Interviewer: The target is a DUF4440 domain-containing protein from Burkholderiaceae: MQEDFQQAVEAIERVRCEATLGDDWTTLAQIFSNELAFVHSTGYVHDKIGYLDFLRTRVKTLRISRPASPTCKIMRGGVLVFGPIDQQMERRADAGIVNVSGWTTQLWTRNDNAWKLIHQQSTRRSE

The starting design is a 63-residue minibinder: SKIDRTKNALKVLAMQASILRDMAKETGSREKKRAILRAYRNTMAVYGEHLVRLKRLEREAAQ

This is the structural model for those sequences.
Amino acid sequence: MQEDFQQAVEAIERVRCEATLGDDWTTLAQIFSNELAFVHSTGYVHDKIGYLDFLRTRVKTLRISRPASPTCKIMRGGVLVFGPIDQQMERRADAGIVNVSGWTTQLWTRNDNAWKLIHQQSTRRSE
Amino acid sequence: SKIDRTKNALKVLAMQASILRDMAKETGSREKKRAILRAYRNTMAVYGEHLVRLKRLEREAAQ
């Protein structure tokens, strides 16, 4: 039971990462909850539409990887996923390269046999 | 609405803060515990900003 949920969430997180790399907005919109709160490392919070617009217009993700398996915790209302992430992004306005080594905290909920990302938050490891 | 969206963000942030606090108590790794507590503090700071925003929006709607 615990391992089944962990495998399912790790699989959908891979889908999120691949969709982000491939500019697959349709797939991202399917896996993001309409209640999504995406908290950037700066503390700024996007809802679902705002985060999709941010990805479309402000940054291009060049690389995204998980250097270690995340810790998953089955909790009231969903599965919390905590683990390290490495990303490389290009700012669309000036082509500047941004490398981020961070920790993500994600909350996934299950609705109608589909996993939805309802919250994601990042903090930088080197800061 | 802006009010409804802010209320939902507060709900999600509160839920995440609660989970992070519990995980920090349960985690044996000192390095991982520090990272979880940092995530908790960031979550609470953003919660505070949204609470201020909600109170402003509610005052404006009551005019």

How does it sit?

Designer: Two helices lie against the target's strands. The binder's Ile19, Met23 and Ile36 cover a hydrophobic patch including the target's Leu80 and Phe82, while its Gln16 and Thr43 hydrogen-bond to the target's His119 and Gln121. Every structure and outcome here is computed rather than measured.

Interviewer: What happens to predicted affinity with alanines in place of the binder's Val46 and Val52?

Designer: It falls, and no reliable pose emerges. In helix two, Val46 only grazes the target's Val39 and Val45, and Val52 has no steady target contact, so lost contacts explain little. We keep the starting design.

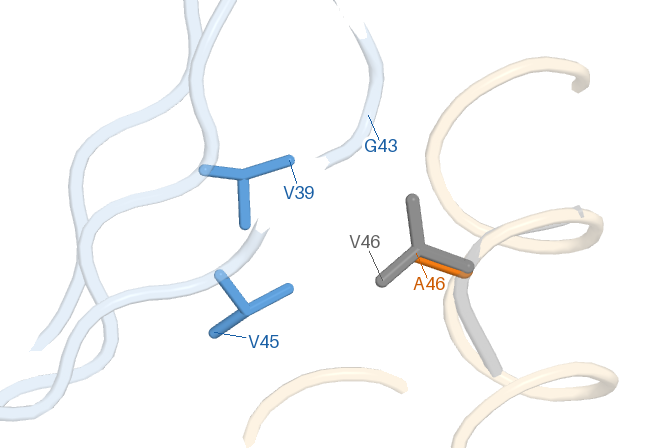
Alanine in place of Val46, overlaid on the earlier pose near target Val39 and Val45, with the old side chain gray, the new orange and target residues blue. Only one of the repeated predictions is pictured each time, with dashes for its possible hydrogen bonds; the text goes by what most predictions agree on, which may be fewer bonds.

Interviewer: Assume glutamate in place of Arg38 and serine in place of Ala39. Is binding predicted to drop?

Designer: No, it's predicted to rise sharply. Arg38 rests against the target's Thr123, and Ala39 makes a backbone hydrogen bond to its Gln121. In the shifted pose, Glu38 hydrogen-bonds to the target's Trp103 and Ser126, while Ser39 fits against its Phe82 and Trp103 and bonds to Thr123. Glutamate accepts hydrogen bonds and serine adds a compact hydroxyl, so either or both could be responsible. This becomes the best design so far.

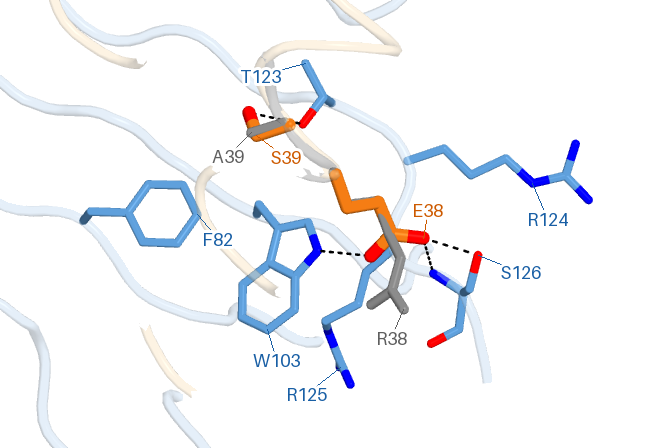
Glutamate in place of Arg38 and serine in place of Ala39 near target Trp103, Thr123 and Ser126, with the old binder overlaid on the new pose.

Interviewer: Does glutamine in place of Met23 make a weaker or stronger partner?

Designer: Much weaker, it appears, with no dependable pose. Met23, in helix one, lies on the target's Leu80 and Phe82, where a polar amide probably cannot replace a greasy side chain. Methionine stays.

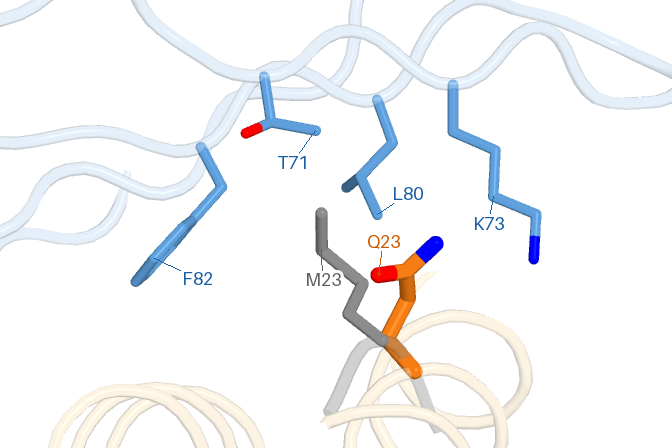
Glutamine in place of Met23, near target Leu80 and Phe82.

Interviewer: Suppose we put tryptophan in place of Gln16 and leucine in place of Ile36. An upgrade?

Designer: No, a large predicted downgrade, and the pose is uncertain. Gln16 hydrogen-bonds to the target's Thr105 and His119, and Ile36 touches its Phe82. Tryptophan may be too bulky, but leucine also changes the shape. Neither is kept.

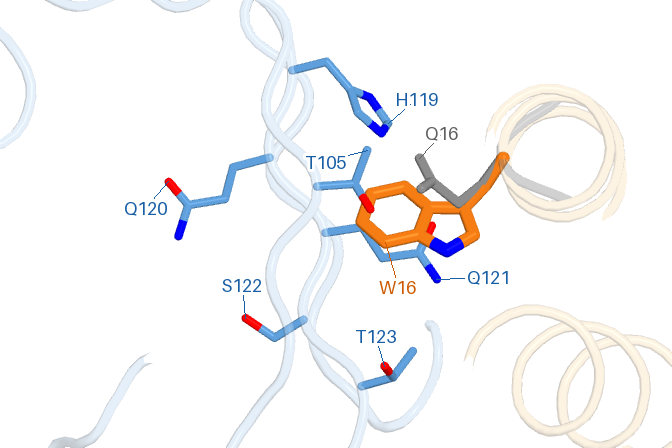
Tryptophan in place of Gln16, overlaid on the earlier pose near target Thr105 and His119.

Interviewer: Quick check on glycine in place of Ala35: gain, loss, or wash?

Designer: A predicted gain. Ala35 presses on the target's Trp103, whereas glycine only brushes that ring and Phe82. Glycine usually destabilizes helices, but removing the methyl may ease crowding here. It joins the best design so far.

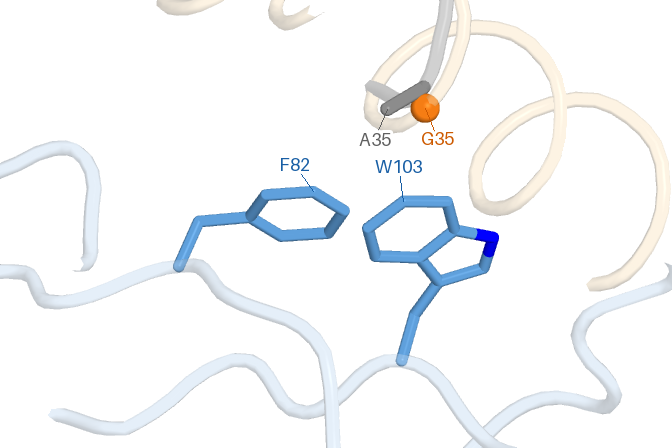
Glycine in place of Ala35, near target Phe82 and Trp103.

Interviewer: Would phenylalanine in place of Met15 and histidine in place of Gln16 compromise the hold?

Designer: Unlikely; it's predicted to tighten. Met15 hardly reaches the target's His119, while Phe15 rests against it. His16 gives up glutamine's hydrogen bonds but sits against the target's Thr105, Gln120 and Gln121, and the binder's Val12 gains contact with target Ala37 and Val39. Flat rings may suit this surface, though the credit can't be divided. Both carry forward.

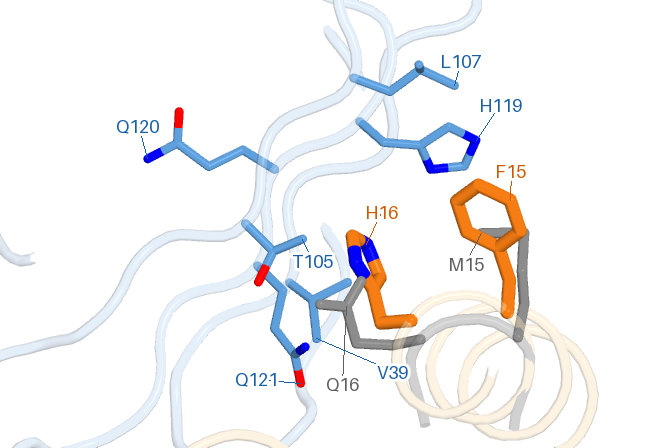
Phenylalanine in place of Met15 and histidine in place of Gln16, near target Thr105, His119 and Gln121.

Interviewer: Describe the change in predicted affinity with valine in place of Asn42.

Designer: It falls steeply, leaving no trustworthy pose. Asn42, in helix two, touches the target's Thr123 and hydrogen-bonds to its Arg124 backbone. Valine's side chain cannot make that bond and suits helices poorly, which may explain the loss. Asparagine stays.

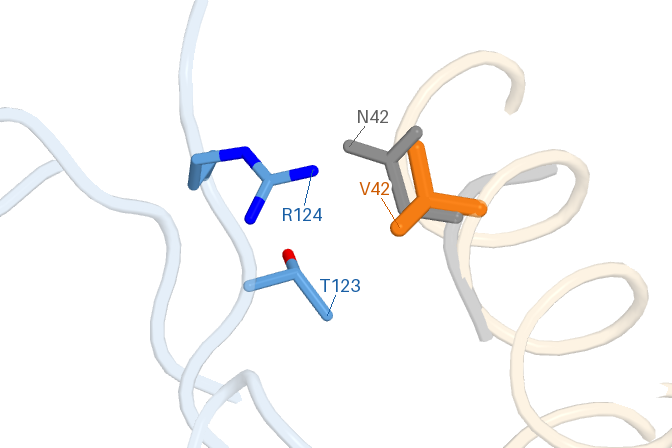
Valine in place of Asn42, overlaid on the earlier pose near target Thr123 and Arg124.

Interviewer: Assume phenylalanine in place of His16 along with valine in place of Asn42. Is a drop predicted?

Designer: Yes, a large one, again without a settled pose. Valine is damaging alone, so this says little about replacing histidine against the target's Thr105 and Gln121. Both are discarded.

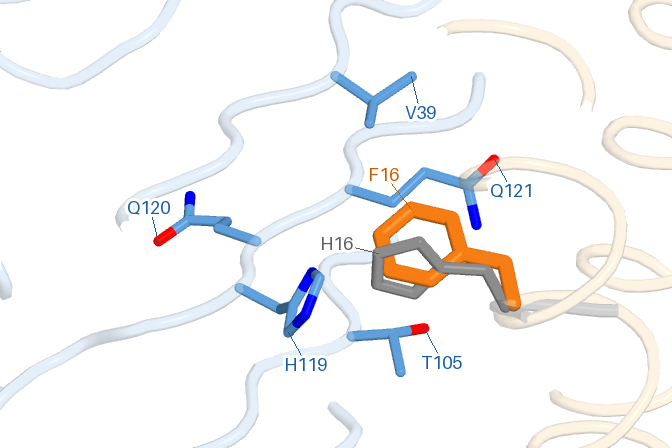
Phenylalanine in place of His16, overlaid on the earlier pose near target Thr105 and Gln121.

Interviewer: With phenylalanine in place of His16 and leucine in place of Ile36, is the variant weaker or stronger?

Designer: Weaker, the prediction says. Phe16 keeps histidine's contacts and adds others, including the target's Leu80 and Leu107, while Leu36 still meets its Phe82. However, the binder's Val12 and Phe15 change partners, so the extra contact may cost fit elsewhere. Neither carries forward.

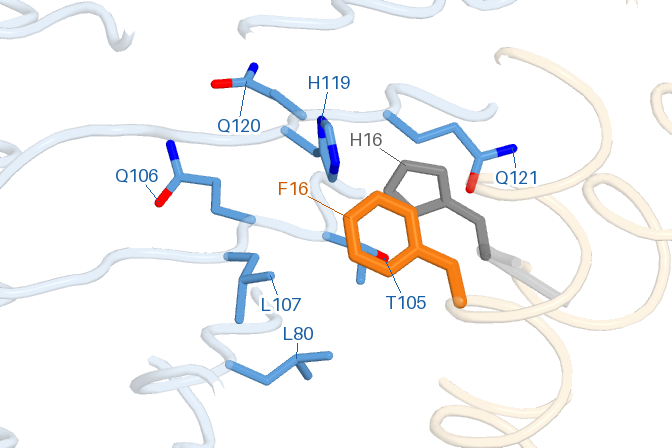
Phenylalanine in place of His16, near target Leu80, Thr105 and Leu107.

Interviewer: Suppose glutamate goes in place of Arg5, with phenylalanine in place of His16. Is that an upgrade?

Designer: No, a major predicted downgrade. Arg5 has no steady contact in the best design so far, but Glu5 lands beside the target's Glu127, where like charges may repel. Phe16 leaves histidine's site for the target's Thr42 and Met89, suggesting a displaced helix. We keep neither.

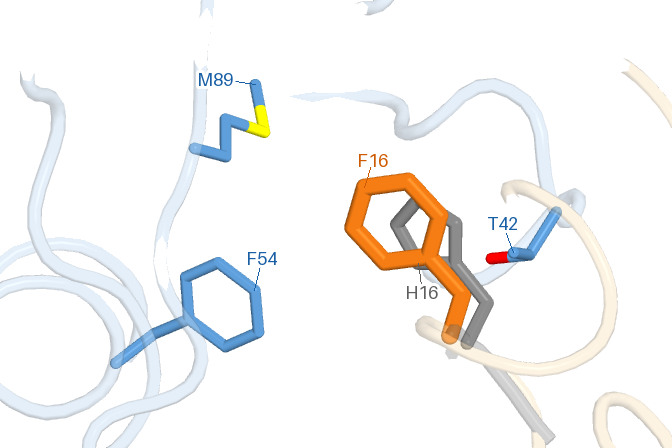
Phenylalanine in place of His16 near target Thr42 and Met89, with the old binder overlaid on the new pose.

Interviewer: Phenylalanine in place of His16 and glutamate in place of Lys32: gain, loss, or wash?

Designer: A heavy predicted loss. Phe16 adds the target's Val39 and His119 to histidine's contacts. Lys32 skims the target's Thr71, and Glu32 hydrogen-bonds to it, while the binder's Met23 loses touch with it. These contacts don't explain so large a fall. Both are set aside.

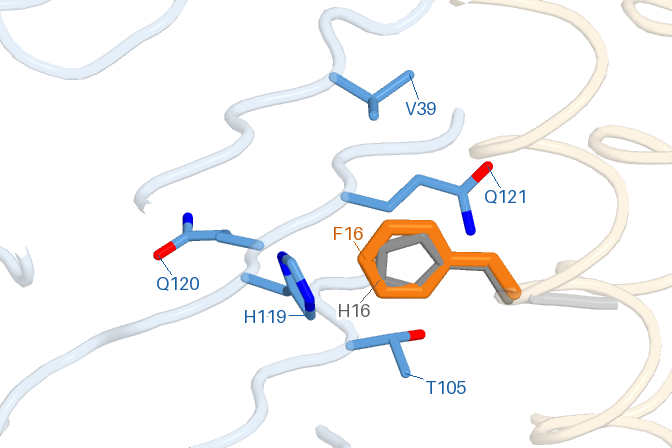
Phenylalanine in place of His16, near target Val39, Thr105 and His119.

Interviewer: Would leucine in place of Ile36 and valine in place of Asn42 compromise the hold?

Designer: Yes, severely, by prediction, and no clear pose forms. Losing asparagine's bond to the target's Arg124 could suffice, so leucine's effect at target Phe82 remains unclear. Neither stays.

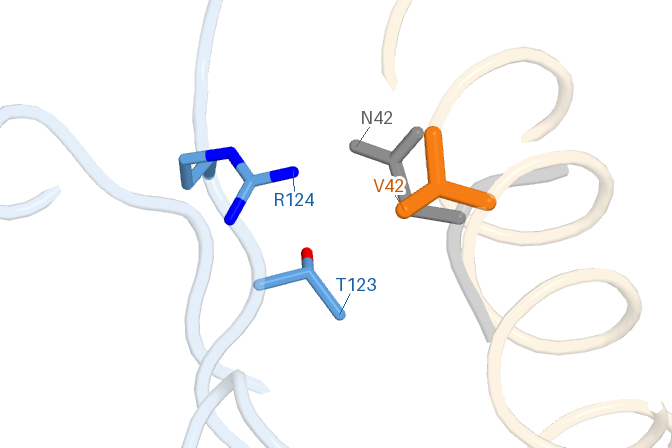
Valine in place of Asn42, overlaid on the earlier pose near target Thr123 and Arg124.

Interviewer: How does predicted affinity respond to methionine in place of Leu13 and lysine in place of Glu38?

Designer: It plunges, with no credible pose. Leu13 is only lightly engaged, whereas Glu38 bonds to the target's Trp103 and Ser126 and lies against its Arg125. Lysine can't accept those bonds and brings positive charge near arginine, making it the likelier cause, though it isn't isolated. Both are rejected.

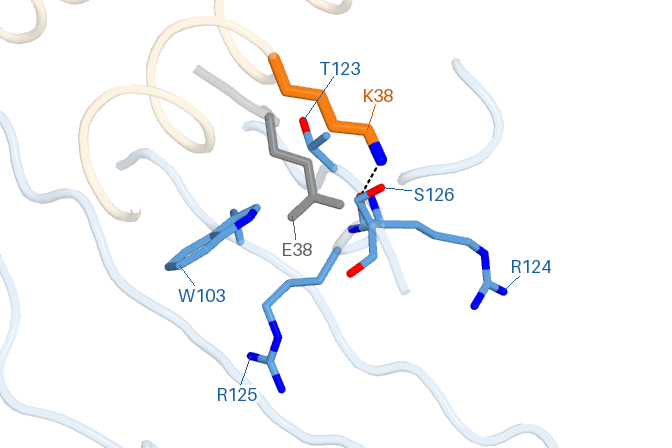
Lysine in place of Glu38, near target Trp103, Arg125 and Ser126.

Interviewer: Assume phenylalanine in place of His16, alone. Is binding predicted to drop?

Designer: Yes, it is. Phe16 retains histidine's contacts and adds the target's His119, so the contacts offer no clear reason. Perhaps a smaller, polar ring better suits the target's Thr105 and Gln121. Histidine stays.

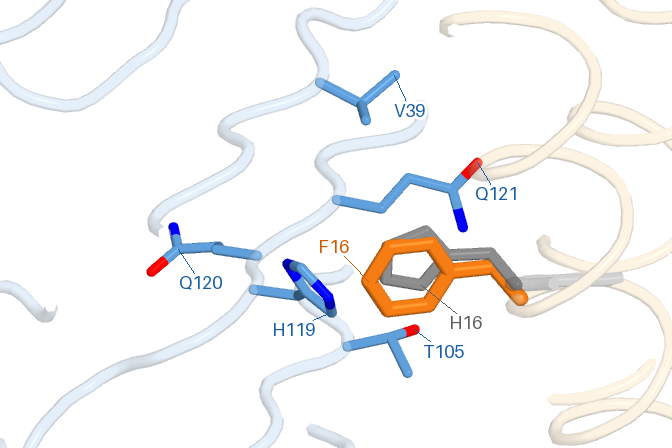
Phenylalanine in place of His16, near target Thr105, His119 and Gln121.

Interviewer: Do tyrosine in place of Leu13 and serine in place of Glu26 make a weaker or stronger partner?

Designer: Far weaker, it appears from the model. Leu13 grazes the target's Val39 and Gln121; tyrosine contacts both and hydrogen-bonds to the target backbone at His40 and Gly43. But Ser26 loses glutamate's salt bridge to the target's Lys73. That loss, or tyrosine's bulk, may outweigh the new bonds. Neither is retained.

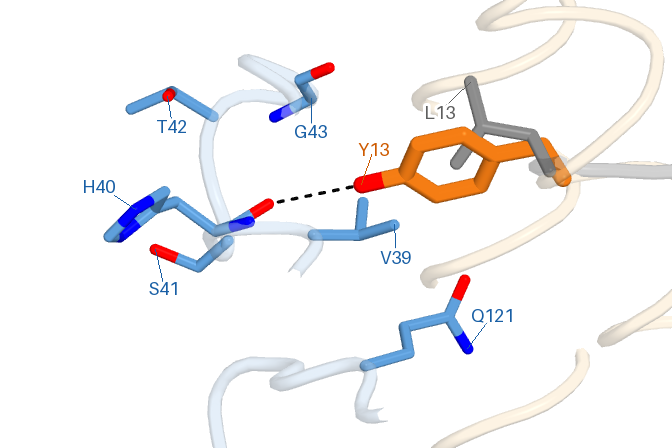
Tyrosine in place of Leu13, near target Val39, His40 and Gly43.

Interviewer: Suppose we use arginine in place of Ala14 and asparagine in place of Ser39. An upgrade?

Designer: No, a steep predicted downgrade, with the pose unresolved. Ala14 has no steady target contact, while Ser39 nestles against the target's Phe82 and Trp103. Asparagine may overfill that space, though arginine could contribute. Both are left out.

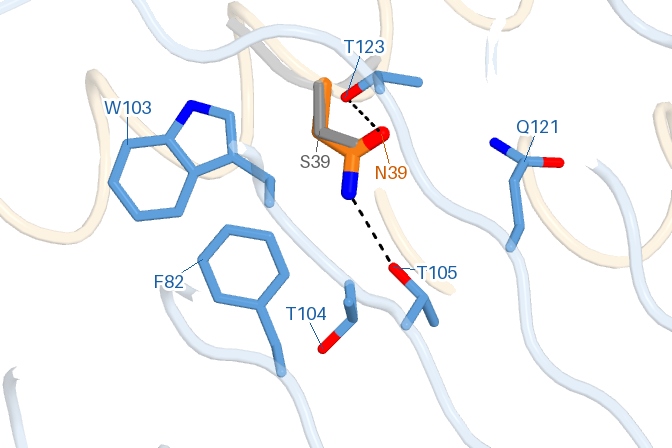
Asparagine in place of Ser39, near target Phe82, Trp103 and Thr123.

Interviewer: Alanine in place of Gly35 and lysine in place of His50: gain, loss, or wash?

Designer: A big predicted loss, without a convincing pose. Alanine restores the methyl beside the target's Trp103, where glycine fared better earlier. Lysine replaces a ring resting on the target's Gly43, and may add to the damage. Neither is adopted.

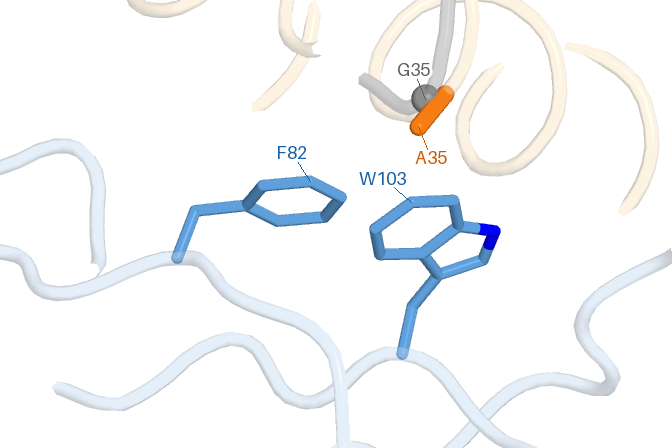
Alanine in place of Gly35, overlaid on the earlier pose near target Phe82 and Trp103.

Interviewer: Which design is best overall?

Designer: The one with Phe15, His16, Gly35, Glu38 and Ser39, which has a confidently modelled interface and far better predicted binding than the start: SKIDRTKNALKVLAFHASILRDMAKETGSREKKRGILESYRNTMAVYGEHLVRLKRLEREAAQ

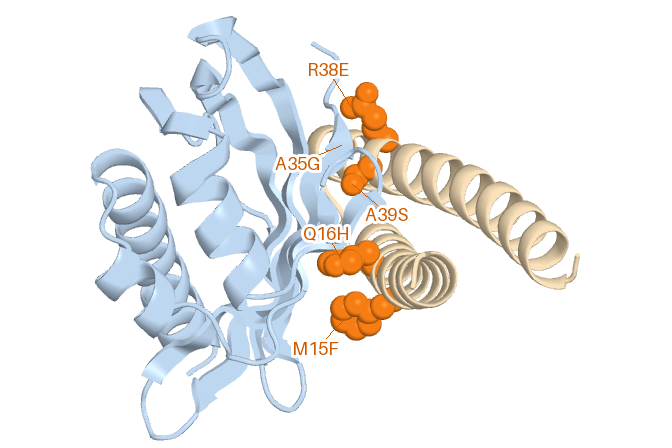
The final complex, target pale blue and binder pale orange, with side chains that differ from the start as orange spheres.

Interviewer: What does this target want from a binder?

Designer: The predictions favor hydrophobic cover for the target's Leu80 and Phe82, from the binder's Ile19, Leu20, Ile36 and especially Met23. Beside the target's Trp103, they favor small residues, Gly35 and Ser39. Glu38 and Asn42 supply hydrogen bonds around the target's 124–126 stretch, and Glu26 pairs with its Lys73. Phe15 and His16 lay rings against the strand bearing target His119 and Gln121.

They disfavor glutamine at binder position 23, phenylalanine at 16 and valine at 42. Less certainly, since those mutations come in pairs, they argue against positive charge at 38, extra bulk at 39 and shortening Glu26. More contacts alone don't ensure better predicted binding.